Mutating a minibinder against a DUF6293 domain-containing protein

The target was a DUF6293 domain-containing protein, or possibly one domain of it: MGKKKLIKYFLREKPSMMLVRLRDKSKPRYPSIIAKEVDCTYAHTVRVLQELEKHGLITFEKKGRRKIIRLTKEGQEIADSLLKLINLLEK

The starting design was an 86-residue minibinder: SEEELKRLIKEILAEIPEEDLPEEEYSEEEIERMIDRQIELMRKFARHGPSVLRAFLYIFGSDILTPEQLERLREAAEEIYRKENQ

Predicted complex (target, then binder):
Amino acid sequence: MGKKKLIKYFLREKPSMMLVRLRDKSKPRYPSIIAKEVDCTYAHTVRVLQELEKHGLITFEKKGRRKIIRLTKEGQEIADSLLKLINLLEK
Amino acid sequence: SEEELKRLIKEILAEIPEEDLPEEEYSEEEIERMIDRQIELMRKFARHGPSVLRAFLYIFGSDILTPEQLERLREAAEEIYRKENQ
């Protein structure tokens, strides 16, 4: 609660976990689902996802009235690498 | 060189105010491994171009480092890896 984890020196935890959660391809990834999984507001989640798209790490695909999030090749590589760093920092 | 980048990261970490440090102590070995991993990531992401490197540092980089400290790290990494990508 008042304790700062070492991960905060090297990663912003919430944005990192948003990208890592997009690695799960067993089900569609929506902004609302990502927000719930990382315990973040919807508005903040959308803002981070838009920055990720701006930098070429994700794309949005419109399916009806919903937007599904997909990792780009670059996004996949970063997501895989972030997971490795997170695992190292949480030891 | 990556050695210069490693030295810069250590300088930046030493600049963190005591009230911002984690309550848990980490061994020099743990910190060194984390620095080595950070450098590996910056190298990997710089190969995709400056936009990906900037995204890594500014979107994911740190909850503790100031924008100035992040910019110092970005500039050094971009310069070092620009030559390696040509």
């Amino acid at each position: 609660m008042g304790k700062k984890k070492l991960i905060k020196y090297f990663l912003r935890e919430k944005p990192s976990m948003m990208l890592v959660r997009l690695r799960d391809k067993s089900k569609p990834r929506y902004p609302s689902i990502i927000a719930k999984e990382v315990d973040c507001t919807y508005a903040h989640t959308v803002r981070v996802l838009q920055e990720l798209e701006k930098h070429g790490l994700i794309t949005f695909e419109k399916k009806g009235r919903r937007k599904i999030i997909r990792l780009t090749k670059e996004g996949q590589e970063i997501a895989d690498s972030l997971l490795k760093l997170i695992n190292l920092l949480e030891k | 060189s990556e050695e210069e980048l490693k030295r810069l990261i250590k300088e930046i970490l030493a600049e963190i105010p005591e009230e911002d440090l984690p309550e848990e102590e980490y061994s020099e070995e743990e910190i060194e491994r984390m620095i080595d991993r950070q450098i590996e990531l910056m190298r990997k992401f710089a190969r995709h171009g400056p936009s990906v490197l900037r995204a890594f540092l500014y979107i994911f980089g740190s909850d503790i480092l100031t924008p100035e400290q992040l910019e110092r790290l970005r500039e050094a990494a971009e310069e070092i890896y620009r030559k390696e990508n040509q």

Every structure and effect on binding described here was predicted by computer, not measured.

The first trial, K44L, was about level with the starting design by the score. In helix 2 of the binder, K44 had hydrogen bonded to target S81, whereas the leucine lay against target I78. A few contacts disappeared elsewhere, including that of binder V52 with the same I78. The gains and losses may have cancelled, and the starting design remained the incumbent.

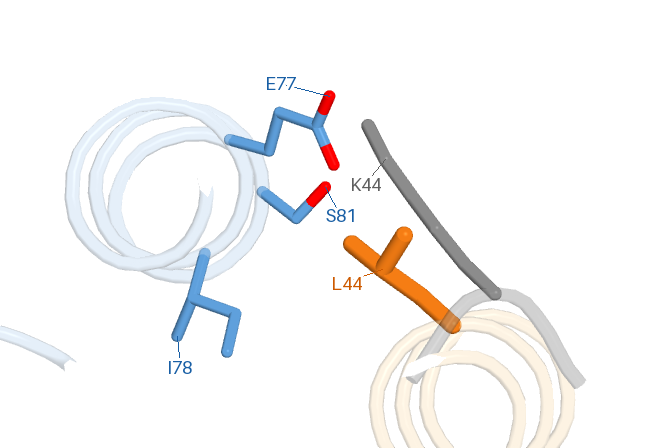
K44L near target E77, I78 and S81, with the old side chain in gray, the new one in orange and target residues in blue. The close-ups each come from a single predicted structure, whose polar contacts are dashed; the discussion ignores those that don't recur across predictions.

Trial 2 tested M34L, which left the score essentially unchanged and was not kept. The methionine, also in helix 2, had rested on target L6, F10 and L89. Leucine retained those partners and added L88, while binder L13, Y26 and S62 each lost an interaction. This greasy patch seemed to accept either hydrophobic side chain.

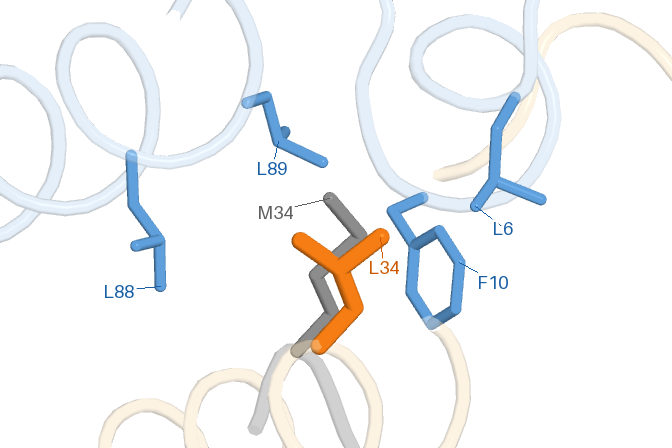
M34L beside target L6, F10, L88 and L89.

In trial 3, Y26N+F60Y was inferior to the incumbent by the score. Both positions lay in binder loops. Y26 had leaned on target L6 and hydrogen bonded to its backbone, while F60 had sat among target P15, S16, L19, L52, L57 and L82. The variant could not be placed reliably on the target. Removing the ring at 26 or bringing a hydroxyl into the largely nonpolar pocket around 60 could each have been costly.

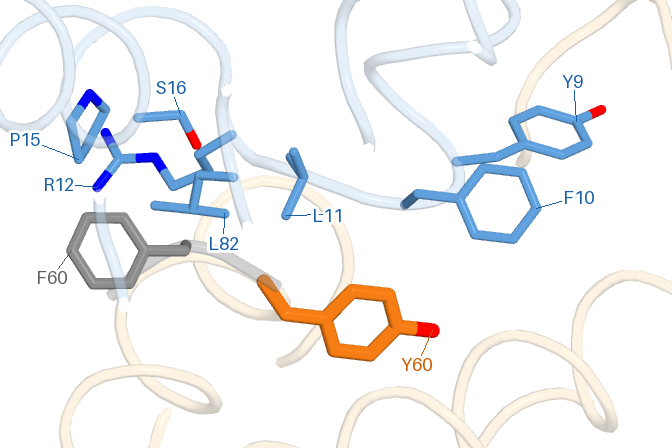
F60Y with target Y9, F10, L11, R12, P15, S16 and L82.

Trial 4 combined L21E+L41K+D63E and was far inferior by the score. Binder L21, in a loop, had covered target Y9, and L41, in helix 2, had met target S81 and L85. Binder loop residue D63 had touched target R12 and shared a main-chain hydrogen bond with target K8. No dependable pose emerged. Replacing two interface leucines with charged residues looked more damaging than lengthening an aspartate, though the mutations were not tested apart.

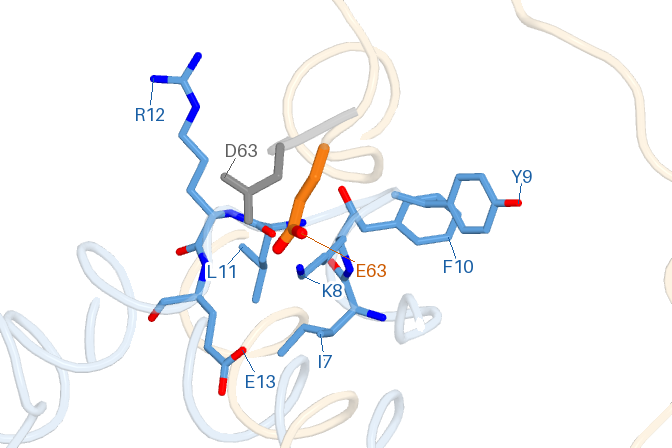
D63E, with the variant laid onto the earlier design's pose, beside target residues I7 through E13.

Trial 5 introduced H48G+L57G+Y58F. By the score it was far superior, and it became the incumbent. Binder H48, in helix 2, had contacted target E74 and hydrogen bonded to E77, whereas glycine only grazed E74. In helix 3, binder L57 had lacked a steady partner, but G57 took over the backbone hydrogen bond to target R12 previously made by Y58. The new F58 settled against target P15, V48, E51 and L52.

The neighbouring binder residues changed roles too. I59 now occupied the pocket at target P15, L19 and L82, leaving F60 with only glancing contacts, as though this stretch had slipped along by one residue. Binder E40 gained a salt bridge to target K84 and binder S51 a hydrogen bond to the backbone of target H55, although binder M34 and I35 left target F10. Glycine's flexibility and the removal of the tyrosine hydroxyl may together have allowed a better fit, but no single mutation could be credited.

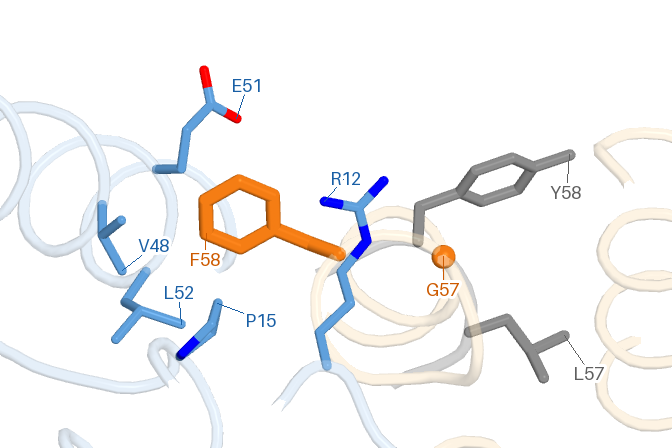
Y58F and L57G with target R12, P15, V48, E51 and L52.

D20P, in trial 6, was far inferior to the new incumbent by the score. The backbone of binder D20, in the loop after helix 1, had hydrogen bonded to target Y9. With proline there, the binder's placement became uncertain. Proline restricts the main chain and has no amide hydrogen, so it probably disfavored the loop shape that met Y9.

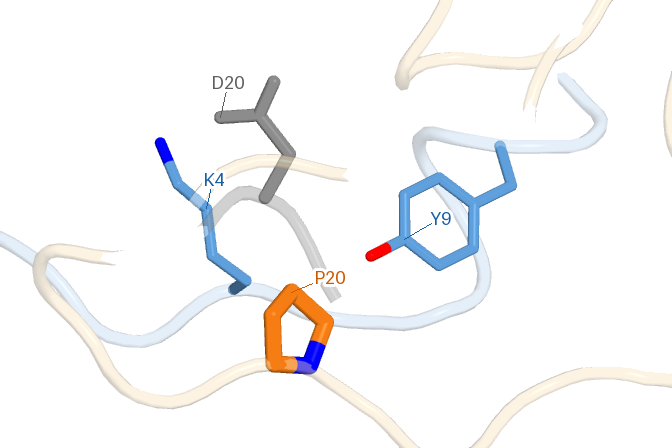
D20P, with the variant laid onto the earlier design's pose, near target K4 and Y9.

Trial 7 made D20E at the same position, and the score put it on a par with the incumbent. Glutamate preserved both the negative charge and the backbone hydrogen bond to target Y9, so its extra length apparently had little to add in this design. The aspartate stayed.

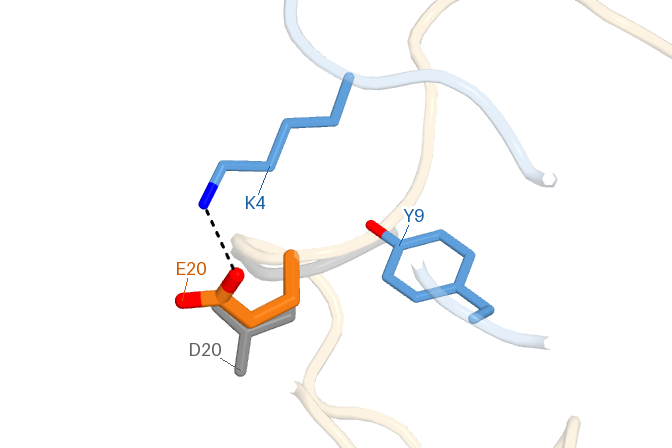
D20E beside target K4 and Y9.

With E40K+F60K, trial 8 proved far inferior by the score. Binder E40, in helix 2, had formed the salt bridge with target K84, while loop residue F60 had only brushed target F10, L11 and R12. The variant gave no trustworthy pose. Lysine at 40 would have faced a like charge, and lysine at 60 would have been near target R12, so repulsion at either site was a plausible cause.

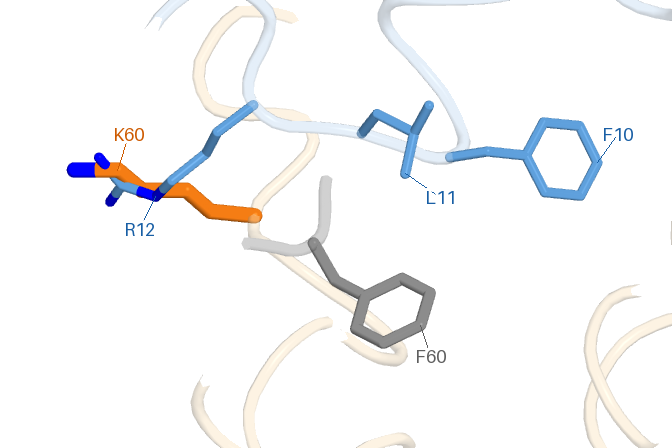
F60K, with the variant laid onto the earlier design's pose, near target F10, L11 and R12.

Trial 9, I16M+D20K+L65Y, came out inferior by the score. All three were binder loop positions. M16 added target F10 to the Y9 contact that isoleucine had made, K20 lost the backbone hydrogen bond to Y9, and Y65 skimmed Y9 much as leucine had. The pose shifted, bringing binder I12 onto target F10 and binder L13 onto target K5, while binder L21, P22 and Y26 gave up interactions with target Y9 or L6. The gains along helix 1 apparently did not repay the loosening of the following loop.

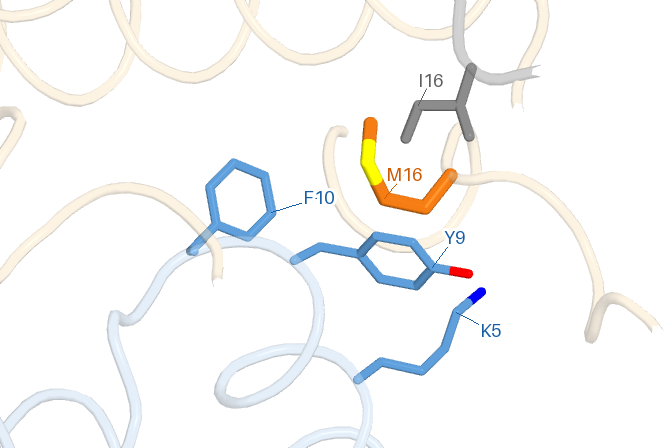
I16M, with the old binder laid onto the new pose, near target K5, Y9 and F10.

The score rated trial 10, D20S+M34R, far inferior. Serine at binder position 20 lost the hydrogen bond to target Y9. Binder M34 had spanned target L6, L88 and L89, whereas arginine reached only L6 and I7. Hydrogen bonds from binder L21 to target Y9 and from binder S51 to target H55 also vanished. A charged group probably suited this leucine patch poorly, in keeping with the earlier tolerance of M34L, although D20S may have shared the blame.

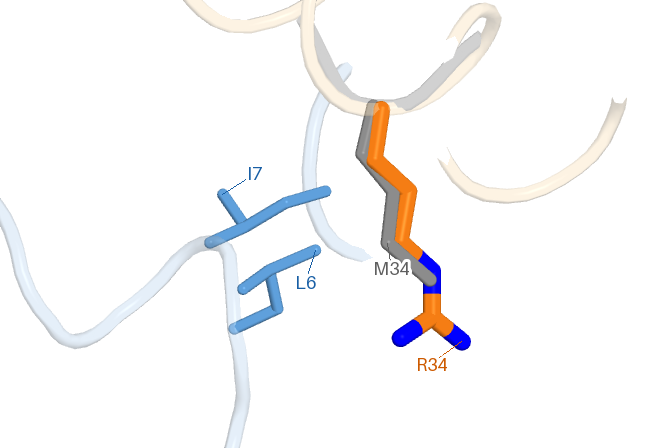
M34R, with the old binder laid onto the new pose, beside target L6 and I7.

Trial 11 brought I59F+G61I and was inferior by the score. At the end of binder helix 3, F59 kept isoleucine's main-chain bond to target R12 and its contacts with target P15, L19 and L82, and added S16, L52 and L57. In the adjoining loop, I61 pressed on target R12, which glycine had scarcely touched, and binder G57 lost its hydrogen bond to that arginine. Extra bulk at either position may have disturbed the backbone enough to outweigh the fuller pocket.

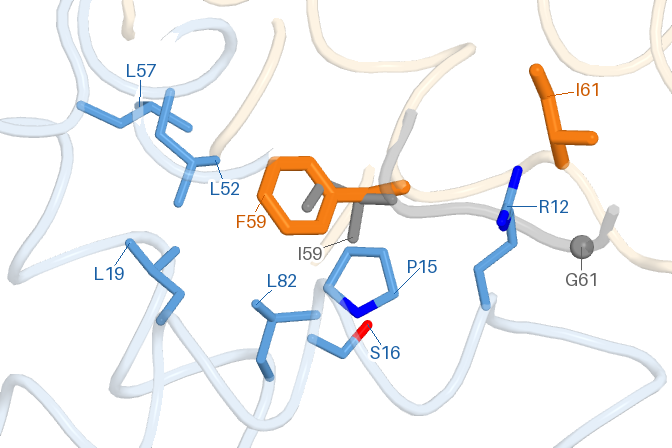
I59F and G61I with target R12, P15, S16, L19, L52, L57 and L82.

F58L+F60H+G61F, the twelfth trial, was far inferior by the score. Leucine at binder position 58 held on to target P15, E51 and L52 but no longer reached V48, and H60 stayed as peripheral as F60 had been. Binder F61 lay on target F10, whose backbone gained a hydrogen bond from binder Q38, while binder L41 lost target S81. These modest changes did not readily explain so large a drop. As in the previous trial, giving up glycine at 61 may have strained the loop.

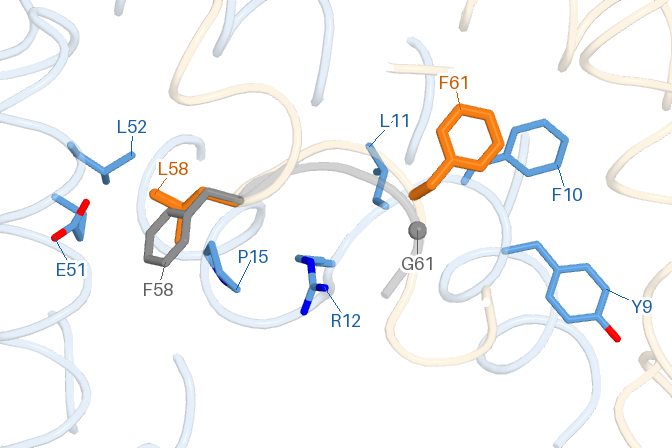
F58L and G61F with target Y9, F10, L11, R12, P15, E51 and L52.

In trial 13, R37A+F58M was superior by the score and replaced the incumbent. Binder R37, in helix 2, had stretched across target K84, L85 and L88, whereas alanine touched only L85. Binder M58 kept target V48, E51 and L52 but let go of P15. Elsewhere, binder R33 reached target L88 and binder L41 reached target I78, while the E40 salt bridge and the interactions of binder L21 and P22 with target Y9 were lost. Removing a positive charge beside target K84 may have helped, as may methionine's flexibility, but the two effects could not be separated.

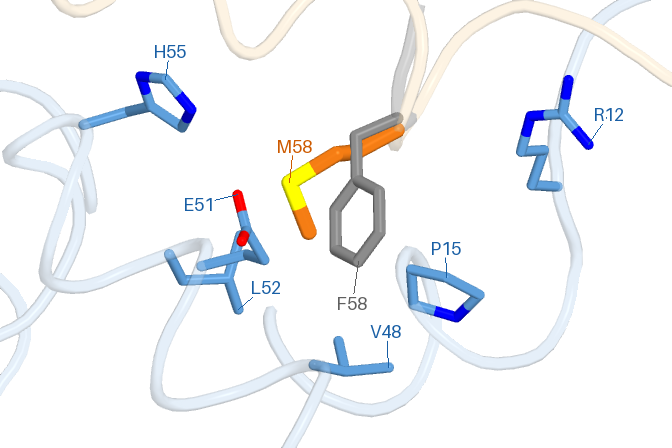
F58M among target R12, P15, V48, E51, L52 and H55.

Trial 14 tested F45Y, which was far inferior to this incumbent by the score. Either ring at this helix 2 position rested on target I78. With tyrosine, however, binder R33, L41 and I59 parted from target L88, I78 and P15, respectively, even as binder L21 and P22 returned to target Y9. The added hydroxyl may have been hard to accommodate in nonpolar surroundings, unsettling the nearby packing.

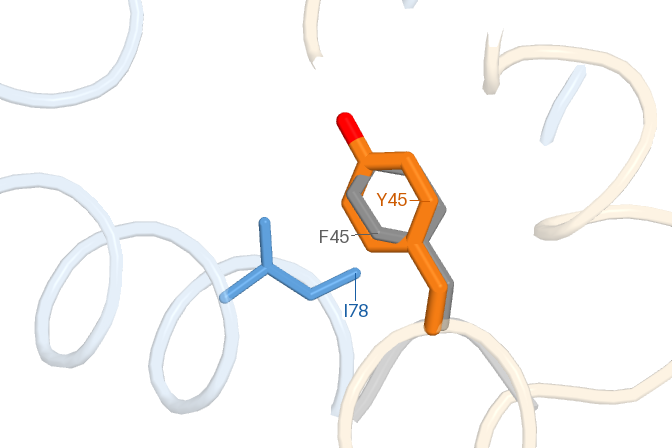
F45Y beside target I78.

F45Q followed in trial 15, and the score again showed a far inferior design. Where binder F45 had covered target I78, the glutamine variant could not be positioned with any certainty. Together with the tyrosine result, this suggested that the site favored a wholly nonpolar side chain and that an aromatic ring alone was not sufficient.

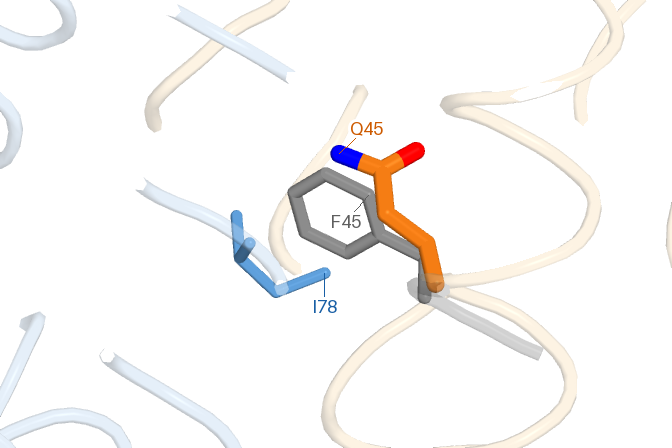
F45Q with target I78.

Trial 16 returned to D20E, which was superior by the score and was carried forward. In the incumbent, binder D20 now made only faint contact with target K4 and Y9. Glutamate restored the loop's backbone hydrogen bond to Y9, and the salt bridge between binder E40 and target K84 reappeared. Both interactions had already been present when this mutation made no difference in trial 7, which may explain why it helped only now.

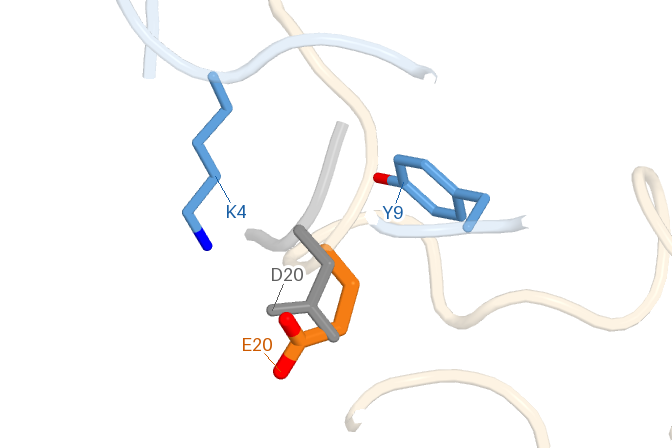
D20E near target K4 and Y9.

Trial 17, Q38V+I59M+L73I, was far inferior by the score. In binder helix 2, Q38 had lain against target F10, but valine met target L85 instead, and binder L41 lost target I78. Binder M59 kept the main-chain bond to target R12 and the contacts with P15 and L19, gaining S16 and L52 but losing L82. Position 73, in binder helix 4, had no steady target contact before or after, so any effect there was presumably indirect. The lost hydrophobic contacts were a possible cause, though no mutation was isolated.

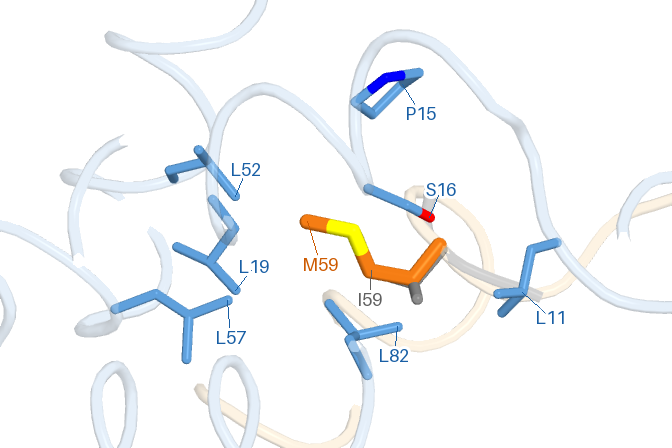
I59M among target L11, P15, S16, L19, L52, L57 and L82.

The best design overall came from trial 16 and carried D20E+R37A+H48G+L57G+Y58M. It was far superior to the start by the score, and its interface was predicted with confidence.

Its sequence was: SEEELKRLIKEILAEIPEEELPEEEYSEEEIERMIDAQIELMRKFARGGPSVLRAFGMIFGSDILTPEQLERLREAAEEIYRKENQ

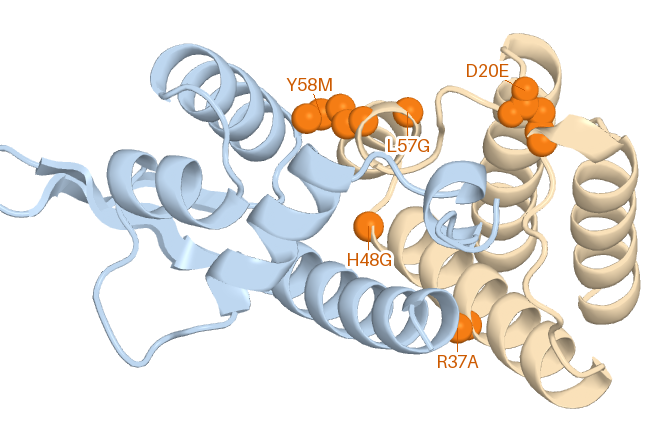
The whole final complex, with the target in pale blue, the binder in pale orange and side chains that differ from the start as orange spheres.

Taken together, the predictions favored a nonpolar face on binder helix 2, with methionine or leucine at 34 against target L6, L88 and L89, leucine at 41 against target I78, S81 and L82, and phenylalanine at 45 against target I78. Near target K84, they favored glutamate at binder position 40 and a small, neutral residue at 37. Around the end of helix 3, the preferred binder had glycines at 57 and 61, with backbone hydrogen bonds to target F10, L11 and R12, along with methionine or phenylalanine at 58 against target E51 and L52, and isoleucine at 59 in the pocket of target P15, L19 and L82. The loop after helix 1 fared best with an acidic residue at 20, ultimately glutamate, whose backbone bonded to target Y9.

The predictions most clearly disfavored proline at binder position 20 and polar groups at 45. They also argued against charges at 21, 34 and 41, lysine at 40 or 60, and larger or longer side chains at 59 and 61, although these warnings, like the preferences at 37, 57 and 58, rested on combined mutations.